# Reading the interface of a minibinder against an Oceanicaulis STAS/SEC14 protein

The target is a STAS/SEC14 domain-containing protein from Oceanicaulis, possibly just one domain of it.

Target sequence: MPEIGVLRYNITGLETNAETEPGLVNICRRLEAEPQWTGVLFDHSQSQISYTLAEFSERVDYAIKHFPRRVKIAYVFNPQTFVVSARASKLLSSSGIQAQAFPNAKDALDYLVSTENWVRRA

Starting minibinder, 74 residues: SRIDGNFTPPPGEDETEEERERRIEEEREEIKEMVKEISKEYPDDVLRELIEIVKEQNFANGPYYIEQFEKVLQ

Here is the predicted structure of the unmutated complex.
Amino acid sequence: MPEIGVLRYNITGLETNAETEPGLVNICRRLEAEPQWTGVLFDHSQSQISYTLAEFSERVDYAIKHFPRRVKIAYVFNPQTFVVSARASKLLSSSGIQAQAFPNAKDALDYLVSTENWVRRA
Amino acid sequence: SRIDGNFTPPPGEDETEEERERRIEEEREEIKEMVKEISKEYPDDVLRELIEIVKEQNFANGPYYIEQFEKVLQ
Repeated sequence: MPEIGVLRYNITGLETNAETEPGLVNICRRLEAEPQWTGVLFDHSQSQISYTLAEFSERVDYAIKHFPRRVKIAYVFNPQTFVVSARASKLLSSSGIQAQAFPNAKDALDYLVSTENWVRRA
Repeated sequence: SRIDGNFTPPPGEDETEEERERRIEEEREEIKEMVKEISKEYPDDVLRELIEIVKEQNFANGPYYIEQFEKVLQ
């Protein structure tokens, strides 16, 4: 069993709205069914995005509605996925879900296993 | 499992100062070109939002991202 409770999704290739929508639904169901996961890593460092910013915002709205608030979310980006990752993390954070975007997986994993941010704010 | 993500560090952990400076320069050129392309695709209010996000999340090379975004806004 993972010591840190992180689900990691490595995403490669061209991402389309048709693939992303059902994938997000399945992730939300899994997080509800498996309460041991306290972090999710969406690694977009090896992918490109083909959907529009408006389509992406609809997917983030779904996540805001259905993600458990106890779960931290980290995005890893590359130059082609930077805008959507940064915006996703901001929209989620503004809605009360702990989320940040990172340029590499190491920093993202450190964020997901750390309780430091929560404690410093309190 | 819990990890992985990434893998062993590259063998060049003992890189020379010249190699490090070249790598940093290459990263900056990539950021500069990326910001230029973003500015063609998205309106100014998205770019301003990105500046705020970069500040909040303390990105590696974050000050350089912000500098480049501010240049294209002016």

The site centres on a target helix bearing nonpolar Phe82, Val83 and Ala86 and positively charged Arg87 and Lys90, with a loop and a strand alongside. All structures and binding changes here are computed predictions, not measurements.

## Asn58→Asp and Asn61→His

Problem: Neither of these binder loop asparagines keeps contact with the target. Is the mutant with Asn58→Asp and Asn61→His predicted to bind more strongly or weakly than the start?

Solution: More strongly, and both swaps carry forward. Neither new residue makes a lasting contact, although binder Gln57 moves its hydrogen bond from target Ser89 to Ser93. The contacts do not clearly explain the gain, and neither swap can be credited alone.

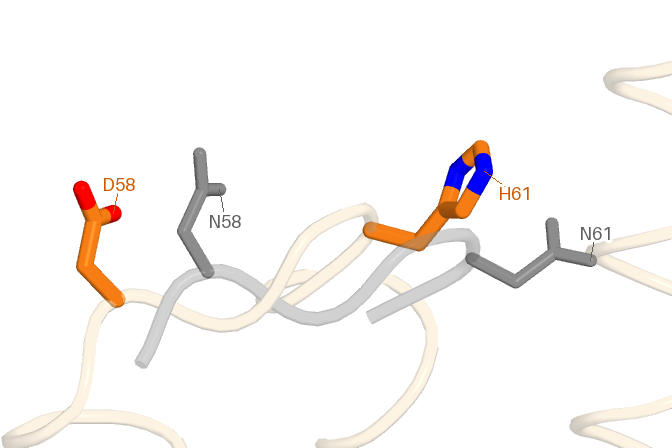
Asn58→Asp and Asn61→His, with old side chains gray and new ones orange; target residues, blue in close-ups, are too distant to appear. The close-ups each come from a single predicted structure, whose polar contacts are dashed; the discussion ignores those that don't recur across predictions.

## Met34→Leu and Leu50→Arg

Problem: Binder Met34 rests against target Phe77, Pro79 and Phe82, and binder Leu50 against target Phe82 and Val83. Do Met34→Leu and Leu50→Arg make a predicted gain-of-binding mutant?

Solution: No, it loses much of its predicted binding and has no reliable placement on the target. Burying a charge against nonpolar residues is a plausible cause, though losing methionine may contribute.

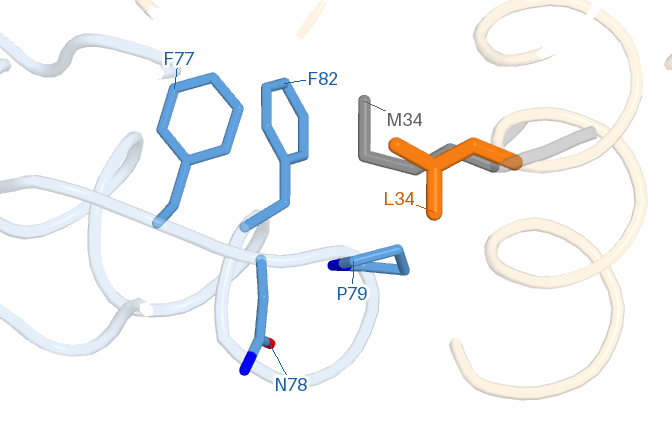
Met34→Leu laid onto the earlier pose, beside target Phe77, Pro79 and Phe82.

## Tyr42→Trp

Problem: Tyr42, in a binder loop, touches target Val83. How is predicted binding affected by Tyr42→Trp?

Solution: Negatively. Tryptophan reaches target Leu53, Phe56, Val83 and Arg87, but the binder sits differently. The larger ring may gain its contacts at the expense of the overall fit.

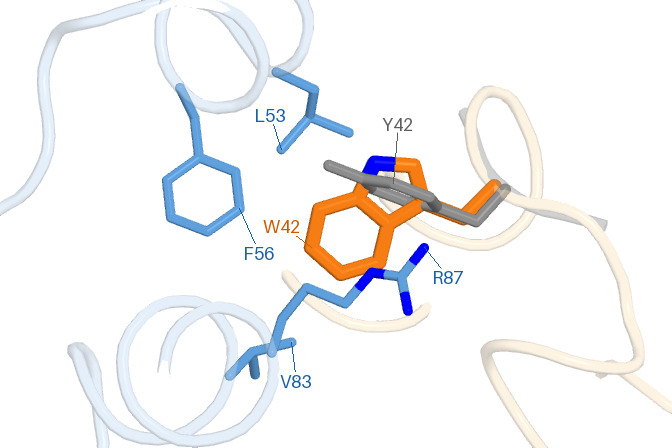
Tyr42→Trp near target Leu53, Phe56, Val83 and Arg87, with the old binder laid onto the new pose.

## Glu49→Lys

Problem: Glu49, on the binder's second helix, forms a salt bridge with target Arg87. Is the Glu49→Lys mutant a stronger or weaker predicted binder than the best design so far?

Solution: Much weaker, with no dependable bound arrangement. Losing the salt bridge is the likely cause, and lysine may also repel the arginine.

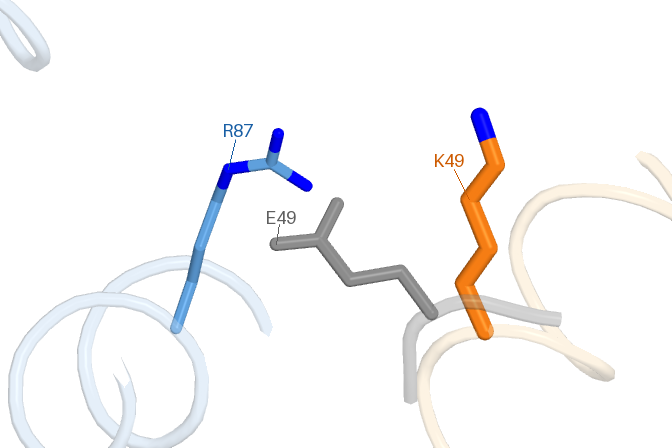
Glu49→Lys beside target Arg87.

## Leu50→Pro

Problem: Leu50, on the binder's second helix, lies against target Phe82 and Val83. Should Leu50→Pro be expected to gain binding?

Solution: No, predicted binding is about level, and leucine stays. Proline touches the same residues while the binder shifts, trading contacts elsewhere: binder Met34 and Tyr65 leave target Phe82, and binder Ile38 reaches target Phe77. Proline usually disrupts helices, so this tolerance is surprising; its nonpolar ring may cover the patch adequately.

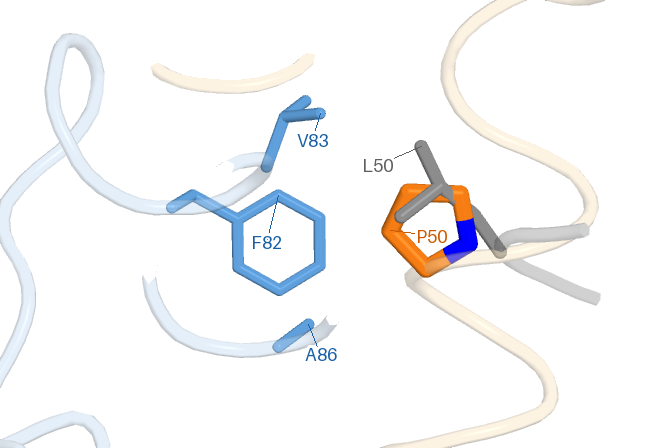
Leu50→Pro beside target Phe82, Val83 and Ala86.

## Ile38→Trp and Tyr42→Leu

Problem: Ile38, on the binder's first helix, meets target Phe82 and Val83, and binder Tyr42 shares that valine. How do Ile38→Trp and Tyr42→Leu affect predicted binding?

Solution: Very negatively, and no convincing complex emerges. Tryptophan may be too bulky here, but its effect cannot be separated from the loss of tyrosine.

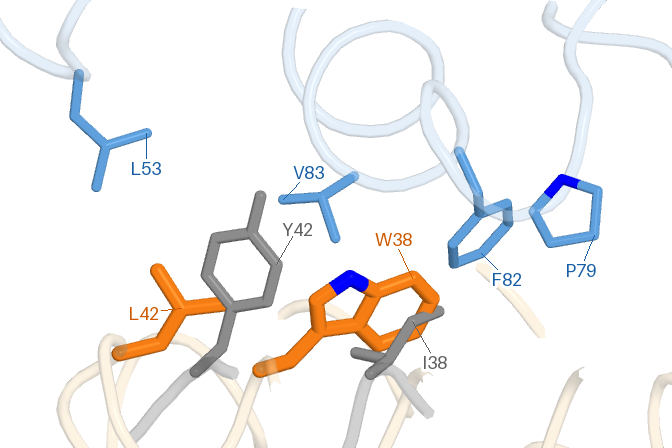
Ile38→Trp and Tyr42→Leu near target Leu53, Pro79, Phe82 and Val83.

## Glu49→Gln

Problem: Binder Glu49 pairs with the opposite charge of target Arg87. Does Glu49→Gln strengthen or weaken predicted binding?

Solution: It weakens it greatly, leaving the binder's position uncertain. Glutamine is similar in size but neutral. Taken with the lysine mutant, this suggests that the negative charge itself matters.

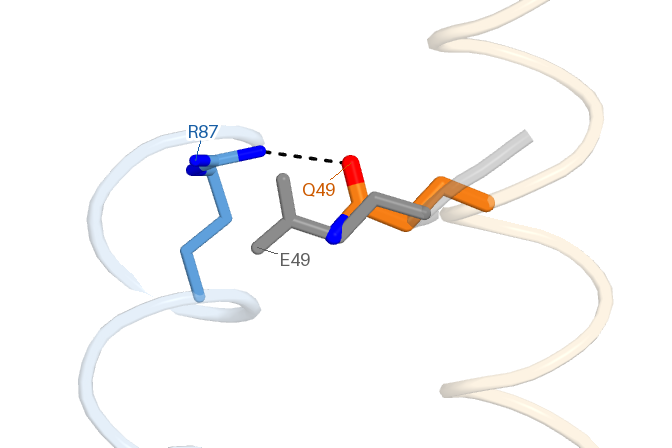
Glu49→Gln beside target Arg87.

## Ile38→Phe and Tyr42→Val

Problem: Binder Ile38 and Tyr42 both touch target Val83, and the isoleucine also meets target Phe82. Should Ile38→Phe with Tyr42→Val count as a predicted gain of binding?

Solution: No, it is a large loss, with no trustworthy pose. A rigid ring replacing isoleucine may crowd the interface, while the short valine may leave a gap.

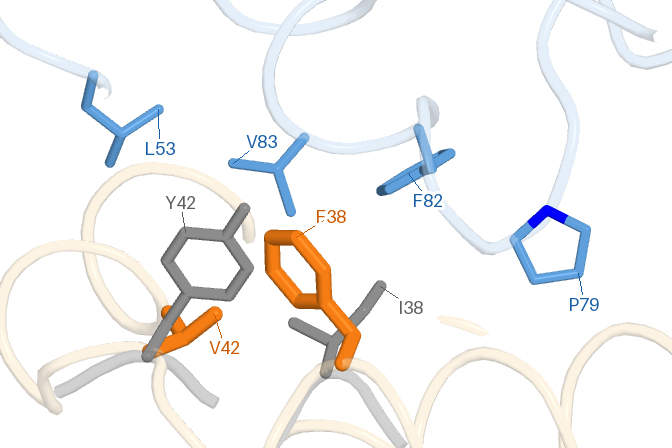
Ile38→Phe and Tyr42→Val laid onto the earlier pose, near target Leu53, Phe82 and Val83.

## Glu37→Tyr

Problem: Glu37, on the binder's first helix, only grazes target Pro79. How is predicted binding affected by Glu37→Tyr?

Solution: Positively, and the swap is kept. The binder shifts, and tyrosine settles against target Pro79 and Gln80. Aromatic rings pack well on proline, so the gain probably comes from covering more of this loop.

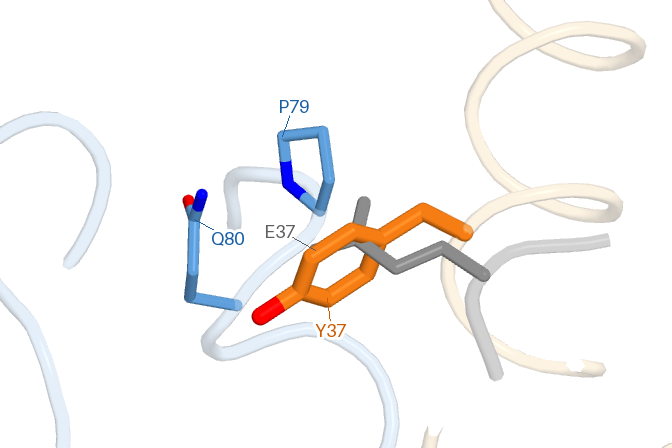
Glu37→Tyr beside target Pro79 and Gln80.

## Asp58→Asn

Problem: Binder Asp58 now brushes target Gln100. Is the Asp58→Asn mutant a stronger or weaker predicted binder than the best design so far?

Solution: Neither, it is about on par, so aspartate stays. In a shifted pose, asparagine just reaches target Arg120. The charge at this loop position seems to matter little.

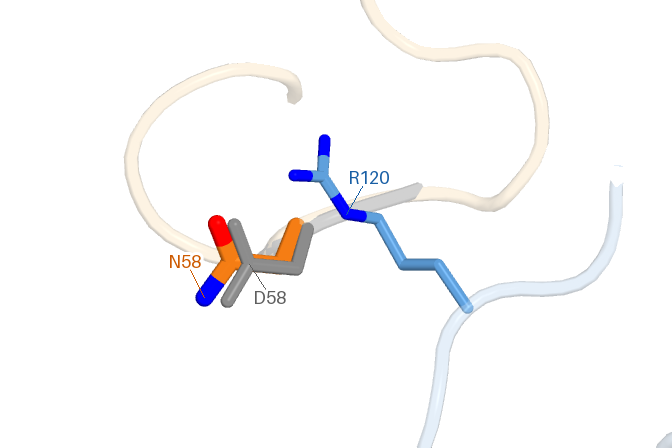
Asp58→Asn near target Arg120.

## Met34→Val and Leu50→Ile

Problem: Binder Met34 spans target Phe77, Pro79 and Phe82, while binder Leu50 covers target Phe82 and Val83. Are Met34→Val and Leu50→Ile together expected to gain binding?

Solution: No, predicted binding falls sharply. Isoleucine keeps leucine's partners, but valine retains only target Pro79. The pose shifts, and binder Glu49 and Ile53 stop packing against target Arg87. Valine's shorter reach is a plausible cause, though neither swap is isolated.

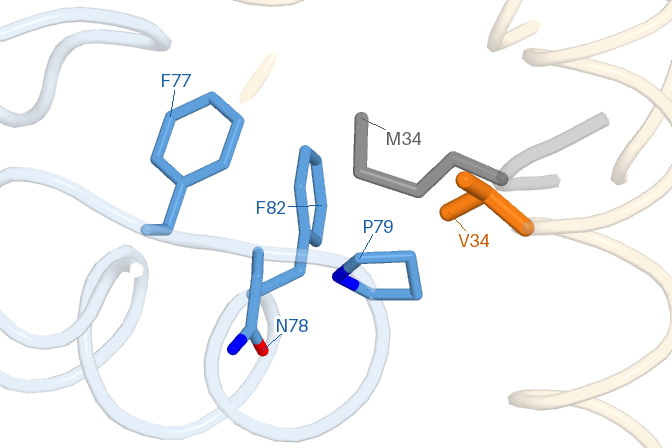
Met34→Val beside target Phe77, Pro79 and Phe82.

## Ile3→Leu

Problem: Ile3, in the binder's opening loop, lightly touches target Leu109. How does Ile3→Leu affect predicted binding?

Solution: It doesn't, really, and the swap is dropped. The pose shifts and leucine holds no contact, suggesting a peripheral position.

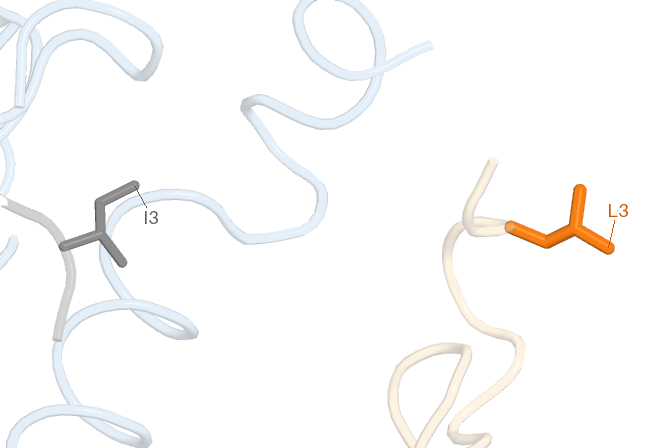
Ile3→Leu, with the old binder laid onto the new pose and no target residue in range.

## Leu50→Met and Ile53→Gln

Problem: On the binder's second helix, Leu50 meets target Phe82 and Val83, and Ile53 meets target Ala86, Arg87 and Lys90. Do Leu50→Met and Ile53→Gln make a stronger or weaker predicted binder?

Solution: Much weaker. Methionine keeps leucine's contacts and adds target Ala86, but glutamine holds only target Lys90. As the pose shifts, the hydrogen bond to target Ser93 goes, as does packing with target Arg87 and Ala101. A polar amide may be a poor substitute for isoleucine, although methionine could share the blame.

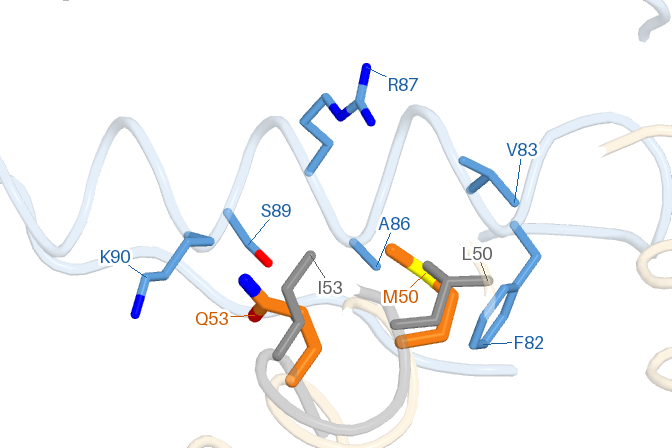
Leu50→Met and Ile53→Gln near target Phe82, Val83, Ala86, Arg87 and Lys90.

## Asp58→His

Problem: Binder Asp58 makes glancing contact with target Gln100. Should Asp58→His be considered a predicted gain-of-binding swap?

Solution: No, it is roughly neutral and is not kept. The binder shifts and histidine skims target Arg120, as asparagine does, which again suggests a permissive position.

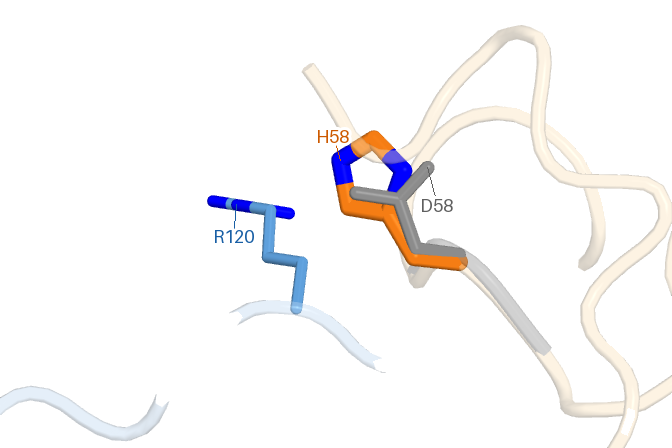
Asp58→His near target Arg120.

## Arg2→Val

Problem: Arg2, in the binder's opening loop, has no consistent target partner. How is predicted binding affected by Arg2→Val?

Solution: Hardly at all, so arginine stays. Despite a shift in pose, valine finds no partner either, which probably explains the indifference.

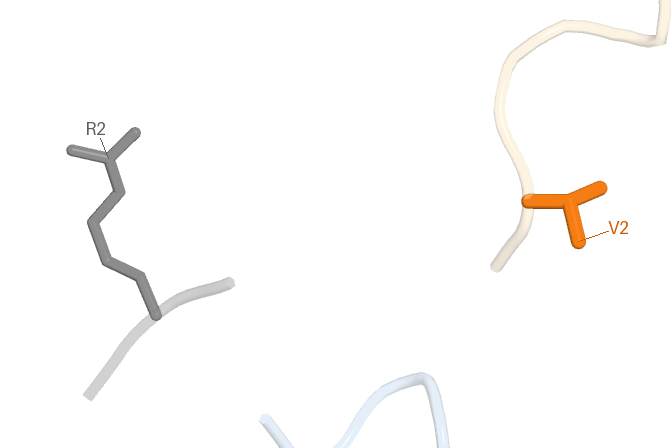
Arg2→Val, with the old binder laid onto the new pose and no target residue nearby.

## Met34→Gly

Problem: Met34 extends from the binder's first helix to target Phe77, Pro79 and Phe82. Is the Met34→Gly mutant a stronger or weaker predicted binder than the best design so far?

Solution: Much weaker. Glycine scarcely reaches target Pro79, though the shifted binder picks up contacts elsewhere. Removing the side chain probably leaves a nonpolar gap, and glycine may also loosen the helix.

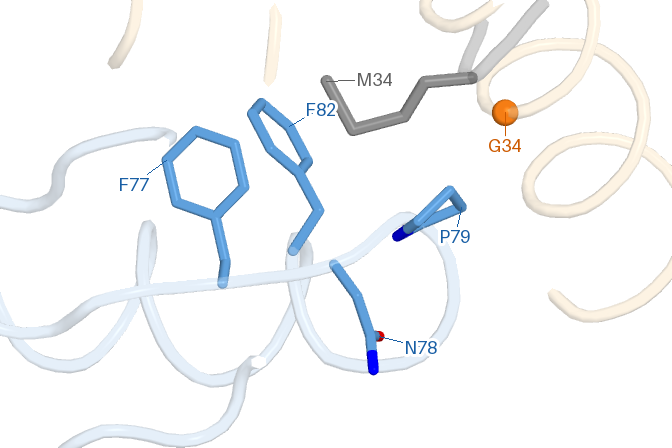
Met34→Gly beside target Phe77, Pro79 and Phe82.

## Ile38→Phe

Problem: In the best design so far, binder Ile38 leans on target Phe82. Is Ile38→Phe alone expected to gain binding?

Solution: No, predicted binding drops steeply, and the binder cannot be reliably placed. With binder Tyr42 intact, this swap is enough to do the damage. Crowding by a large ring would fit both paired mutants at this position too.

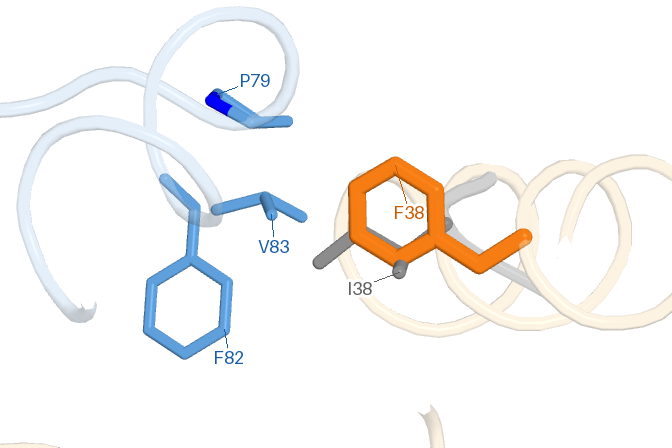
Ile38→Phe beside target Pro79, Phe82 and Val83.

## Gln57→Arg

Problem: Gln57, on the binder's second helix, touches target Ser89, hydrogen-bonds to target Ser93 and has a backbone hydrogen bond to target Gln100. How does Gln57→Arg affect predicted binding?

Solution: Positively, and the swap is kept. Arginine preserves both bonds, adds one to the backbone of target Ala99, and lies along target Lys90 and Ser93. The shifted pose also brings binder Ile38 against target Val83. Arginine's length and hydrogen-bond donors probably help it bridge the target's helix and strand.

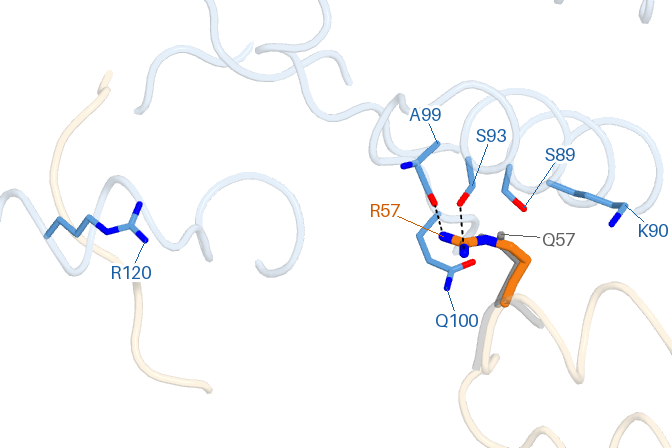
Gln57→Arg near target Ser89, Lys90, Ser93, Ala99 and Gln100.

## Asn58→Asp, Asn61→His, Glu37→Tyr and Gln57→Arg together

The best design overall carries these four swaps. It is predicted to bind far better than the start, through a confidently modelled interface.

Final sequence: SRIDGNFTPPPGEDETEEERERRIEEEREEIKEMVKYISKEYPDDVLRELIEIVKERDFAHGPYYIEQFEKVLQ

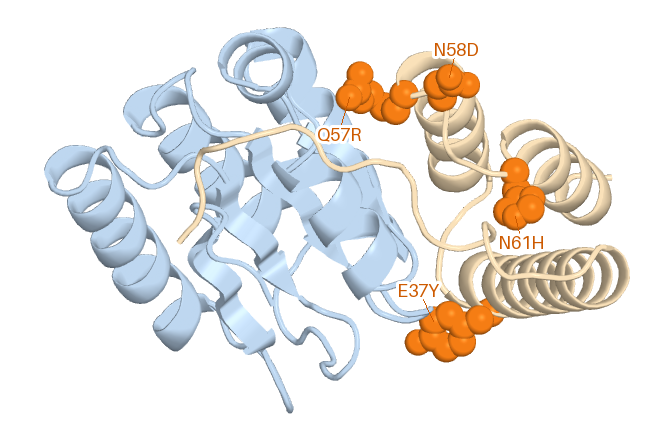
The final complex, with the target pale blue, the binder pale orange and side chains that differ from the start as orange spheres.

## What this target wants from a binder

The predictions favor a closely fitted nonpolar core around target Phe82 and Val83. On the binder, that means a long methionine at 34, a compact isoleucine at 38, tyrosine over tryptophan at 42, and a nonpolar residue at 50, where leucine and proline fare alike. Binder Phe59, Tyr65 and Phe69 complete the core but are untested. Binder Ile53 covers target Ala86 and probably should stay nonpolar, though the evidence comes from a paired swap.

Around the core, the predictions favor a negative charge at binder position 49 facing target Arg87, tyrosine at 37 against target Pro79, and arginine at 57 reaching the target strand. Binder positions 2, 3 and 58 tolerate the swaps tried. The changes to avoid, given their large predicted losses, are bulky rings at binder position 38, removal of the side chain at 34, and a neutral or positive residue at 49.